Replacements in a Minibinder Against a Putative Pre-16S rRNA Nuclease

The target is a putative pre-16S rRNA nuclease from Pseudomonadota.

Target sequence: MTVINFEDLCAGLAQDERLIGLDPGSKTIGVALSDVRLKVASPFGSITRGKLSGIVEQLGRIIIREEVGGLVIGLPLGEDGRMGRAAQAARDWAWSISDALGLPAALWDETLTTAETHDVLIHELDMSRKRRAQVIDRMAAARILQAALDSRS

Starting minibinder sequence: SRLVEAYPALRRDFERLSAGRDGESVRVARAFFNKVDDETIAEAFGGEDDSPAVRSRRRKIVRKLRVLLNMGVFEGSPALEEMRAALAEL

Co-folded model of the target and the binder:
Amino acid sequence: MTVINFEDLCAGLAQDERLIGLDPGSKTIGVALSDVRLKVASPFGSITRGKLSGIVEQLGRIIIREEVGGLVIGLPLGEDGRMGRAAQAARDWAWSISDALGLPAALWDETLTTAETHDVLIHELDMSRKRRAQVIDRMAAARILQAALDSRS
Amino acid sequence: SRLVEAYPALRRDFERLSAGRDGESVRVARAFFNKVDDETIAEAFGGEDDSPAVRSRRRKIVRKLRVLLNMGVFEGSPALEEMRAALAEL
């Protein structure tokens, strides 16, 4: 499909469609969903990072069940704003996912979000290392999506 | 339309390939096919009505079908490639 700017992505959604937020920089891919009014992002879950076909299947179930019309994918730029290897990989991944799902996607600069949730969650919760990573991933995805939604007001 | 003609075979293939199976992707696909039957497709794509409501319904169905075909529930389906071709024309 296509990678487009966030404003055009929102303009192409039907009124009852949601956006899905994805954090591809993690070992599990964090997933967040917007409401239909495109105002609030909520942590939704995580999916297993693996072959593209497996990622597409897991996302496909969410997309169909939750009426998703577009993707917002984190772009991990360096502090200098330059496109490093991680950001190039995220961009390439966004094209692959958008094409395989047939949904438009927008990249969102992750330097516009904070990372403090990771430290707070680990410090304040007594849970396994694996569960902590899953919770952190979906909260990071929600922060990326929320920052994008906030840019519209 | 090509989609209207291709759709019944896709549903039959799903029923055959999914018989006796229970998995999350199969349940999602089954729910879709229970809601979107052959008559629903014929009504959405077989007429000349081009109202905003009909265009919106067509777009949602097409988006869901494109996703559904890539969820791994149609491996071995003879109808899969014909449905992909029909969707590519839209």

All structures and effects on binding described here are computed predictions, not measurements.

Step 1, Ser25→Thr/Arg63→Val/Val67→Asp in the binder, is predicted to be strongly deleterious. In the starting design, Ser25 of helix 2 hydrogen bonds to target Glu57 and Arg61. In helix 4, Arg63 forms a salt bridge with target Glu17, and Val67 rests against target Gly60, Ile63 and Ile64. The variant has no reliable placement on the target. Removing the salt bridge and introducing a carboxylate at a nonpolar patch are both plausible causes.

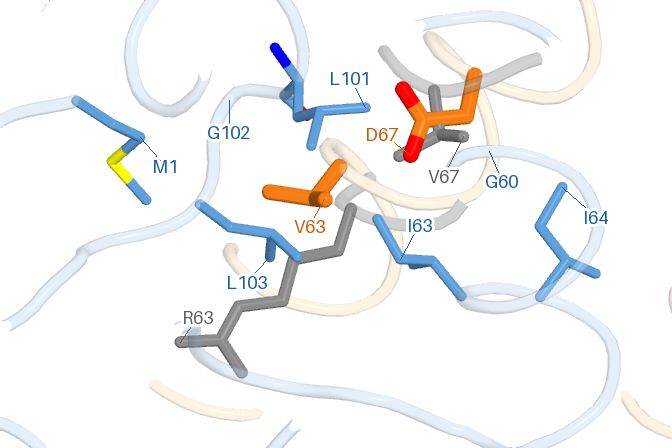
Arg63→Val and Val67→Asp near target Gly60, Ile63, Ile64 and Leu103, with old side chains in gray, new ones in orange and target residues in blue. Dashes in these pictures mark polar contacts in a single prediction; the text goes by what most predictions agree on, which may be fewer bonds.

In step 2, Val28→Gln/Arg63→Ser/Leu68→Lys falls far behind the starting design in silico. Binder Val28 ordinarily lies against target Arg61, Ile64 and Arg65, and binder Leu68 also covers that isoleucine. The variant's pose is uncertain, but polar side chains would probably shield this hydrophobic surface poorly, and serine cannot supply the charge of binder Arg63.

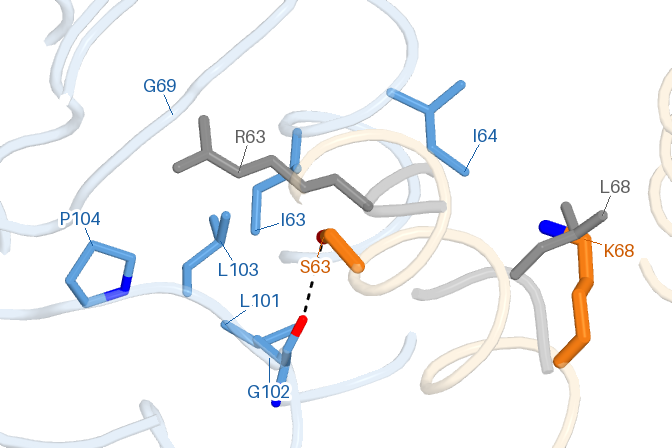
Arg63→Ser and Leu68→Lys with target Ile63, Ile64 and Leu103.

Step 3 introduces Lys60→Asn/Arg63→Met/Asn70→Leu and is computed to be highly unfavorable. No dependable complex emerges. The replacements remove the positive charges paired with target Asp16 and Glu17, along with the amide through which binder Asn70 hydrogen bonds to the backbone of target Ala100. Any of these losses could matter.

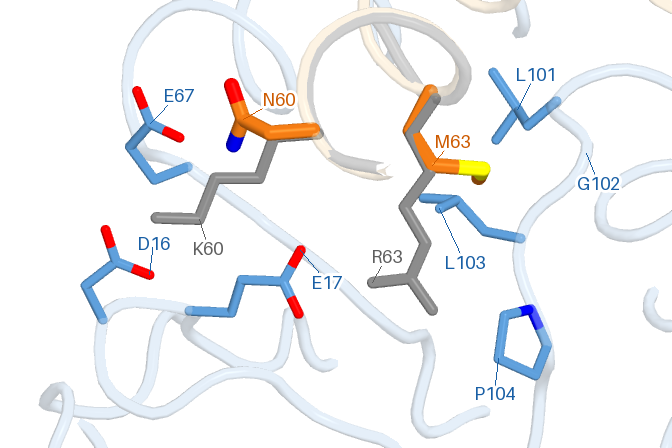
Arg63→Met and Lys60→Asn, overlaid on the earlier pose, near target Asp16, Glu17 and Leu103.

With Glu24→Arg/Ser25→Ala/Lys60→Arg, step 4 is predicted to bind much more weakly. Binder Glu24 forms salt bridges with target Arg61 and Arg65, whereas its replacement brings a like charge close to Arg61. Binder Ala25 still touches target Glu57 but lacks the hydrogen bonds of serine. Binder Arg60 exchanges the salt bridge to target Asp16 for contact with Glu17 and a hydrogen bond to the Gln15 backbone. The damage to the polar contacts of helix 2 seems the likelier explanation.

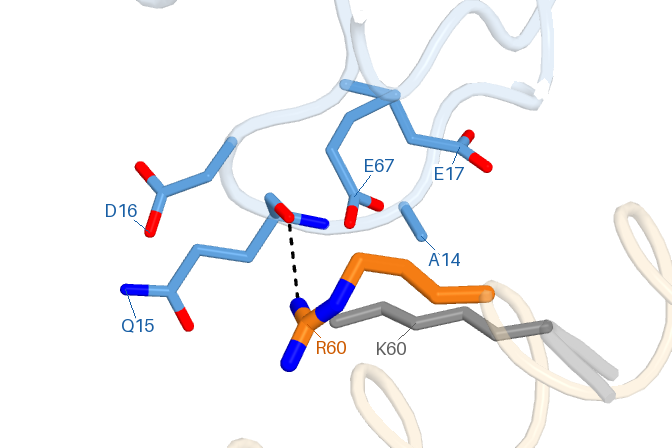
Lys60→Arg beside target Gln15, Asp16 and Glu17.

Step 5, Val28→Glu/Val67→Leu/Met71→Ala, underperforms severely in silico. Binder Met71, in the loop after helix 4, spans target Glu57, Gly60 and Arg61, a reach that alanine lacks. Meanwhile, leucine adds bulk where the binder approaches target Gly60, and glutamate puts a charge near target Ile64. With the variant's position unresolved, both poor fit and lost nonpolar contact remain possible.

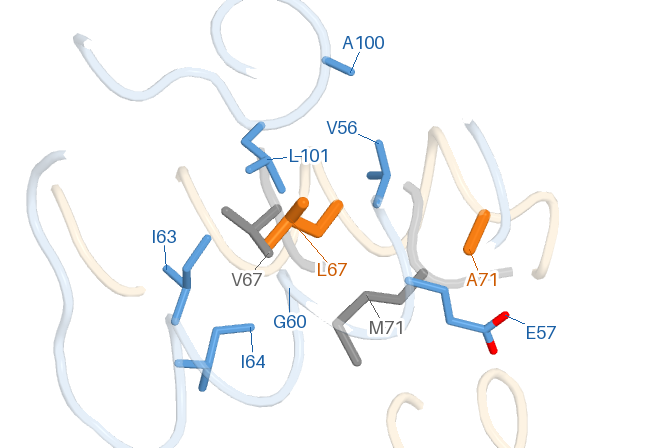
Val67→Leu and Met71→Ala against target Glu57, Gly60, Ile63 and Ile64.

For step 6, Lys60→His/Lys64→Ile/Met71→Gln, the computed effect is very unfavorable. The two binder lysines pair with target Asp16 and Glu67, respectively, and neither isoleucine nor a mostly neutral histidine is likely to substitute for them. Glutamine is about as long as methionine but more polar. The variant adopts no well-defined pose, and the starting design remains the running best.

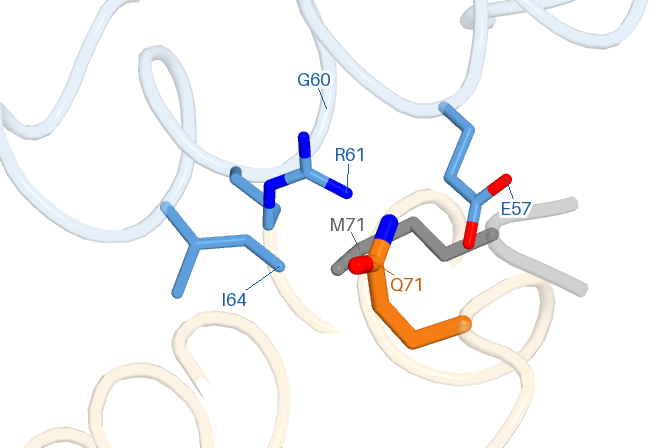
Met71→Gln near target Glu57, Gly60, Arg61 and Ile64.

Step 7 combines Arg59→Val/Lys60→Arg/Lys64→Arg and is predicted to be beneficial. Binder Arg59 only grazes the target, whereas Val59 settles against target Ala14. Binder Arg60 gives up target Asp16 but contacts Ala14 and Glu17, hydrogen bonds to the Gln15 backbone and forms a salt bridge with Glu67. Binder Arg64 keeps the salt bridge to target Glu67 and also lies against Ile64. Nearby, binder Ser56 gains a hydrogen bond to the target Gln15 backbone.

Arginine's long side chain and broad guanidinium group may let it serve several partners at once. However, Lys60→Arg also appears in step 4, so it does not guarantee a gain. All three replacements are carried forward as the running best.

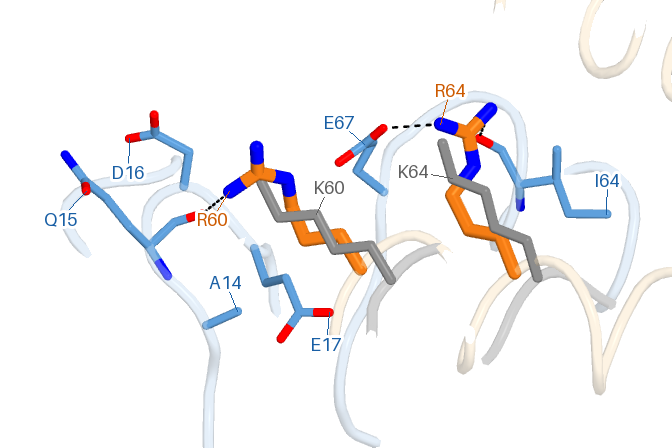
Lys60→Arg and Lys64→Arg with target Ala14, Gln15, Glu17, Ile64 and Glu67.

Step 8, Val67→Ala/Met71→Phe/Gly72→Ser, outperforms the running best in silico. Although smaller, binder Ala67 retains contact with target Gly60 and Ile64 and regains Ile63, which valine no longer reaches after step 7. Binder Phe71 covers target Gly60, Arg61 and Ile64, as methionine does, and extends to Glu57. Binder Ser72 hydrogen bonds to target Glu57 through its backbone, where glycine has no steady contact. Binder Asn70 also comes against target Val56.

A small side chain next to a broad aromatic ring may let the binder sit more snugly on the target helix, although the individual contributions cannot be separated. These replacements join those of step 7 in the running best.

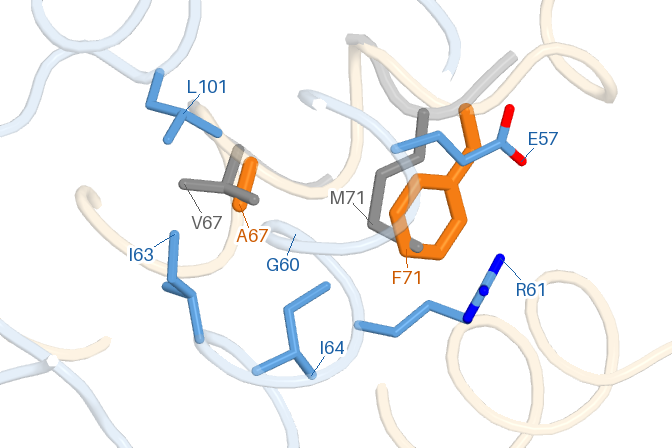
Met71→Phe and Val67→Ala against target Glu57, Gly60, Arg61, Ile63 and Ile64.

In step 9, Val28→Arg/Arg63→Glu/Arg66→Leu is predicted to weaken binding greatly. In the running best, binder Arg63 pairs with target Glu17, hydrogen bonds to the Gly12 backbone and lies against Gly69 and Leu103. Binder Arg66 only brushes the target. The variant cannot be placed reliably, but repulsion is a reasonable inference: binder Glu63 would face target Glu17, and binder Arg28 would sit beside target Arg61 and Arg65.

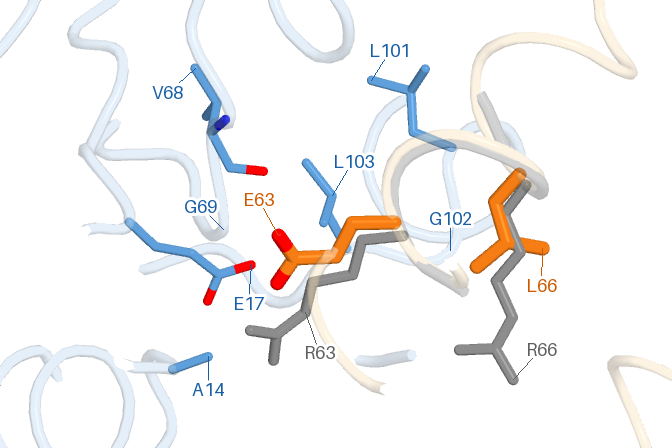
Arg63→Glu and Arg66→Leu, overlaid on the earlier pose, near target Glu17, Gly69, Leu101 and Leu103.

Arg60→Glu/Arg66→Lys/Leu68→Trp, tested in step 10, is computed to be markedly unfavorable. No convincing arrangement of the chains results. Glutamate at binder position 60 would lie between target Glu17 and Glu67, and it cannot donate a hydrogen bond to the Gln15 backbone. Tryptophan may also be too large for the space beside target Ile64.

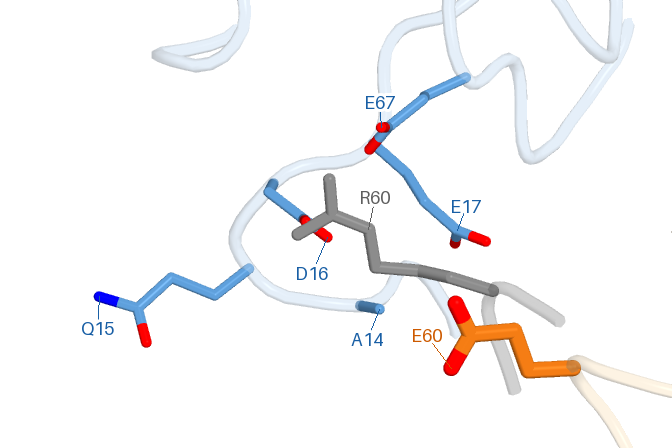
Arg60→Glu among target Gln15, Asp16, Glu17 and Glu67.

Step 11 makes the replacements Ser25→Ala/Val59→Ala/Phe71→His and underperforms by a wide margin in silico. The binder loses the hydroxyl that engages target Glu57 and Arg61, and the side chain facing target Ala14 shrinks. Histidine preserves a ring at binder position 71, but a smaller, more polar one. The pose is undetermined, though the result suggests that modest losses at several sites can add up.

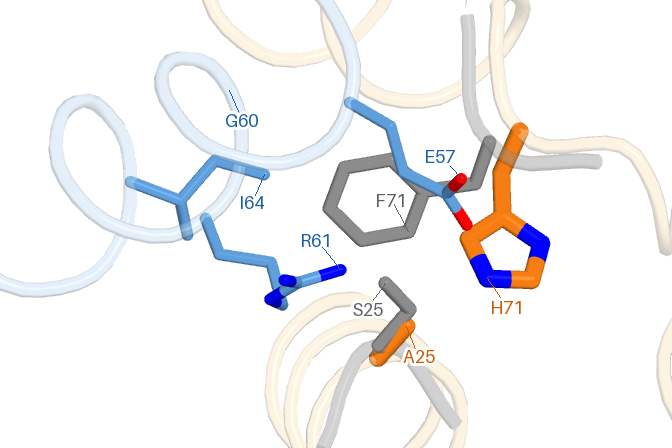
Phe71→His and Ser25→Ala with target Glu57, Gly60, Arg61 and Ile64.

Much weaker binding is predicted for step 12, Val28→Ile/Arg63→Met/Phe71→Arg. Isoleucine is a conservative change, but methionine removes the charge facing target Glu17, and arginine replaces the binder's phenyl ring with a cation beside target Arg61. The latter two are the more obvious suspects, although without a credible pose the isoleucine cannot be cleared.

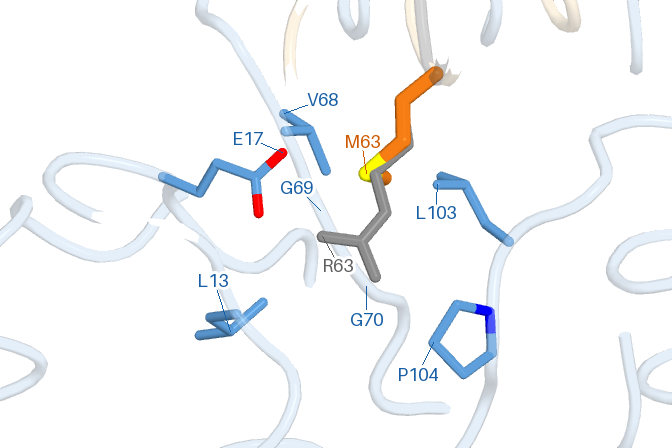
Arg63→Met, overlaid on the earlier pose, near target Glu17, Gly69 and Leu103.

The replacements of step 13, Glu24→Leu/Arg60→His/Ser72→Ala, are predicted to be highly deleterious. The variant finds no settled position. Leucine cannot form salt bridges with target Arg61 and Arg65, and histidine probably lacks the reach and charge to link target Gln15 and Glu67. Because binder Ser72 bonds through its backbone, alanine could in principle preserve that interaction.

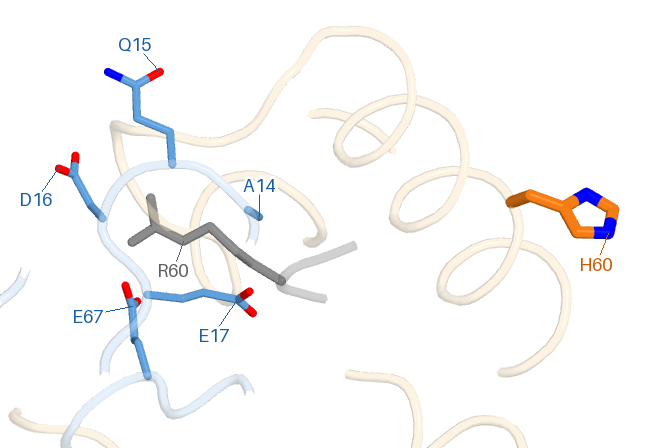
Arg60→His, overlaid on the earlier pose, beside target Gln15, Glu17 and Glu67.

Step 14, Arg60→Lys/Arg63→Tyr/Arg66→Lys, is computed to be unfavorable. Binder Lys60 keeps the hydrogen bond to the target Gln15 backbone but loses the salt bridge to Glu67. Binder Tyr63 lies against target Met1 and Leu103, giving up the interactions with Gly12, Glu17 and Gly69. Binder Lys66 stays peripheral, and Val59 loses touch with target Ala14. The nonpolar contact offered by tyrosine apparently fails to compensate for the missing polar interactions.

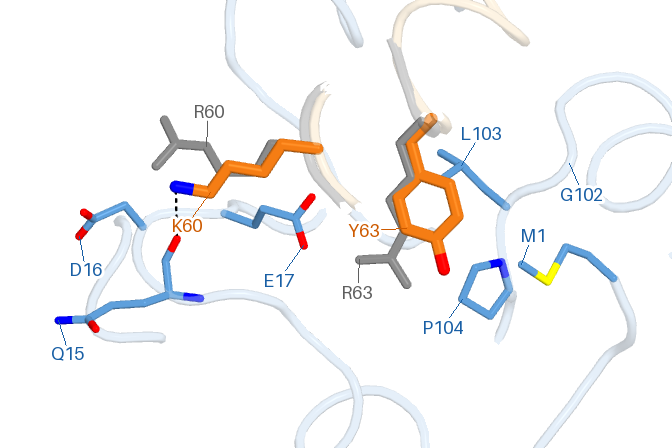
Arg63→Tyr and Arg60→Lys with target Met1, Gln15, Glu17 and Leu103.

In step 15, Phe32→Pro/Arg60→Lys/Ala67→Ser substantially underperforms the running best in silico. Binder Pro32 still touches target Ile64, as phenylalanine does, but proline may distort helix 2. Binder Ser67 also keeps target Ile64 while losing Gly60 and Ile63. Binder Lys60 makes neither the Gln15 hydrogen bond nor the Glu67 salt bridge with the target. Binder Arg64 likewise loses its salt bridge to target Glu67, bonding to the Val68 backbone instead. Both the nonpolar center and its charged border thus appear to loosen.

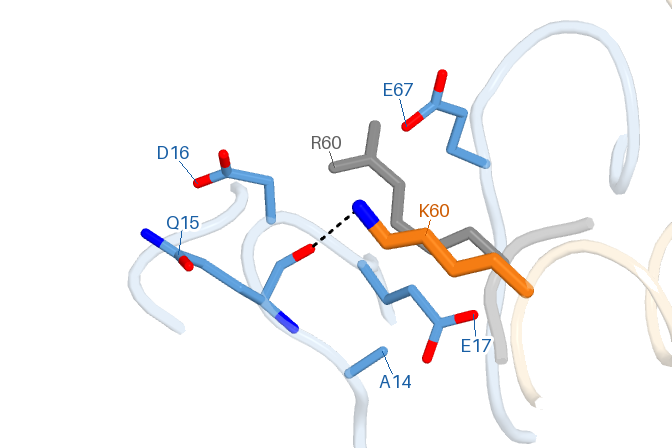
Arg60→Lys near target Ala14, Gln15, Glu17 and Glu67.

Step 16, Ala67→Ser/Leu68→Arg/Ser72→His, is predicted to bind far more weakly. It places a hydroxyl and a charge where the binder covers target Ile63 and Ile64, and enlarges the loop residue next to target Glu57. The binding geometry is uncertain, but the outcome agrees with steps 1, 2 and 15, each of which includes a polar replacement at binder position 67 or 68.

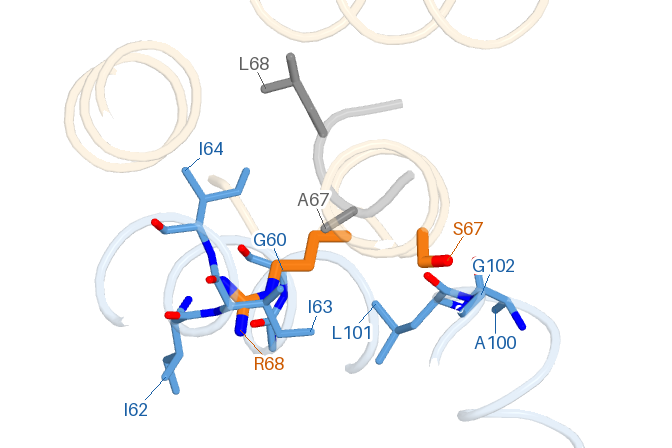
Ala67→Ser and Leu68→Arg, overlaid on the earlier pose, with target Gly60, Ile63 and Ile64.

For Ser25→Met/Arg63→Met/Arg66→Tyr in step 17, the predicted effect is strongly deleterious. No trustworthy pose is obtained. The methionines would forfeit hydrogen bonds to target Glu57 and Arg61 at one site and the salt bridge to target Glu17 at the other. The sparse contacts of binder Arg66 say little about the effect of tyrosine.

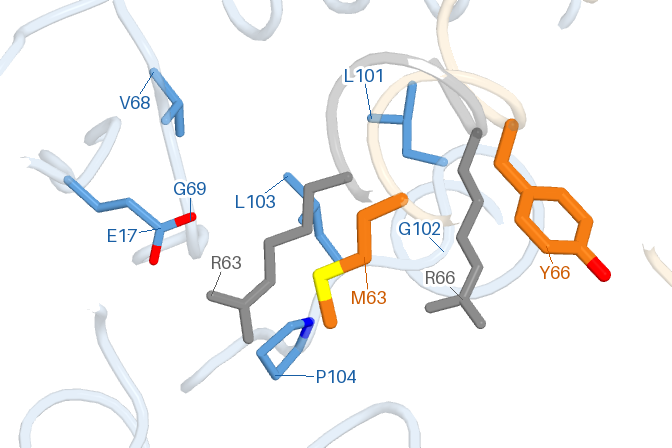
Arg63→Met and Arg66→Tyr near target Glu17, Leu101, Gly102 and Leu103.

The best design overall is that of step 8, carrying Arg59→Val/Lys60→Arg/Lys64→Arg/Val67→Ala/Met71→Phe/Gly72→Ser. It is predicted to bind much more tightly than the starting design, and its interface is modelled with confidence.

Final minibinder sequence: SRLVEAYPALRRDFERLSAGRDGESVRVARAFFNKVDDETIAEAFGGEDDSPAVRSRRVRIVRRLRALLNFSVFEGSPALEEMRAALAEL

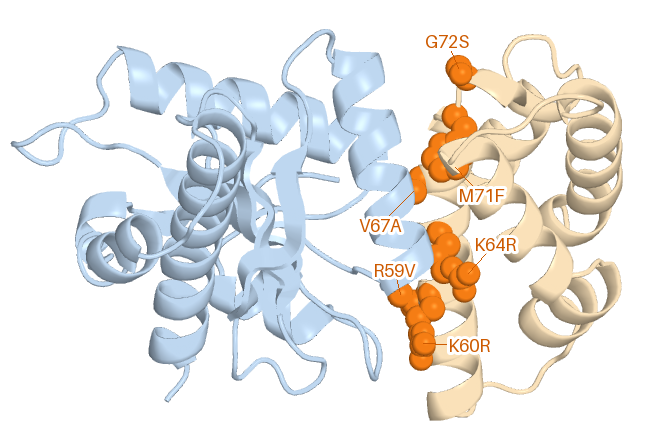
The whole final complex, with the target in pale blue, the binder in pale orange and side chains that differ from the start as orange spheres.

Since every step changes several residues, the preferences of single positions are inferences. The predictions favor a nonpolar center over target Gly60, Ile63 and Ile64, supplied by binder Val28, Phe32, Leu68, a small Ala67 and an aromatic Phe71. Around it, they favor complementary charges: binder Glu24 facing target Arg61 and Arg65, binder Arg60 and Arg64 facing target Glu67, and binder Arg63 facing target Glu17. Every variant that replaces binder Arg63 underperforms in silico.

At the edges, the favored design has binder Ser25 and the Ser72 backbone hydrogen bonding to target Glu57, and binder Val59 against target Ala14. Binder Ser56, Arg60, Arg63 and Asn70 add hydrogen bonds to the target backbone. The predictions argue against polar groups in the center, added bulk at binder position 67, proline within helix 2, and any replacement that removes or reverses the charges at binder positions 24, 60, 63 and 64.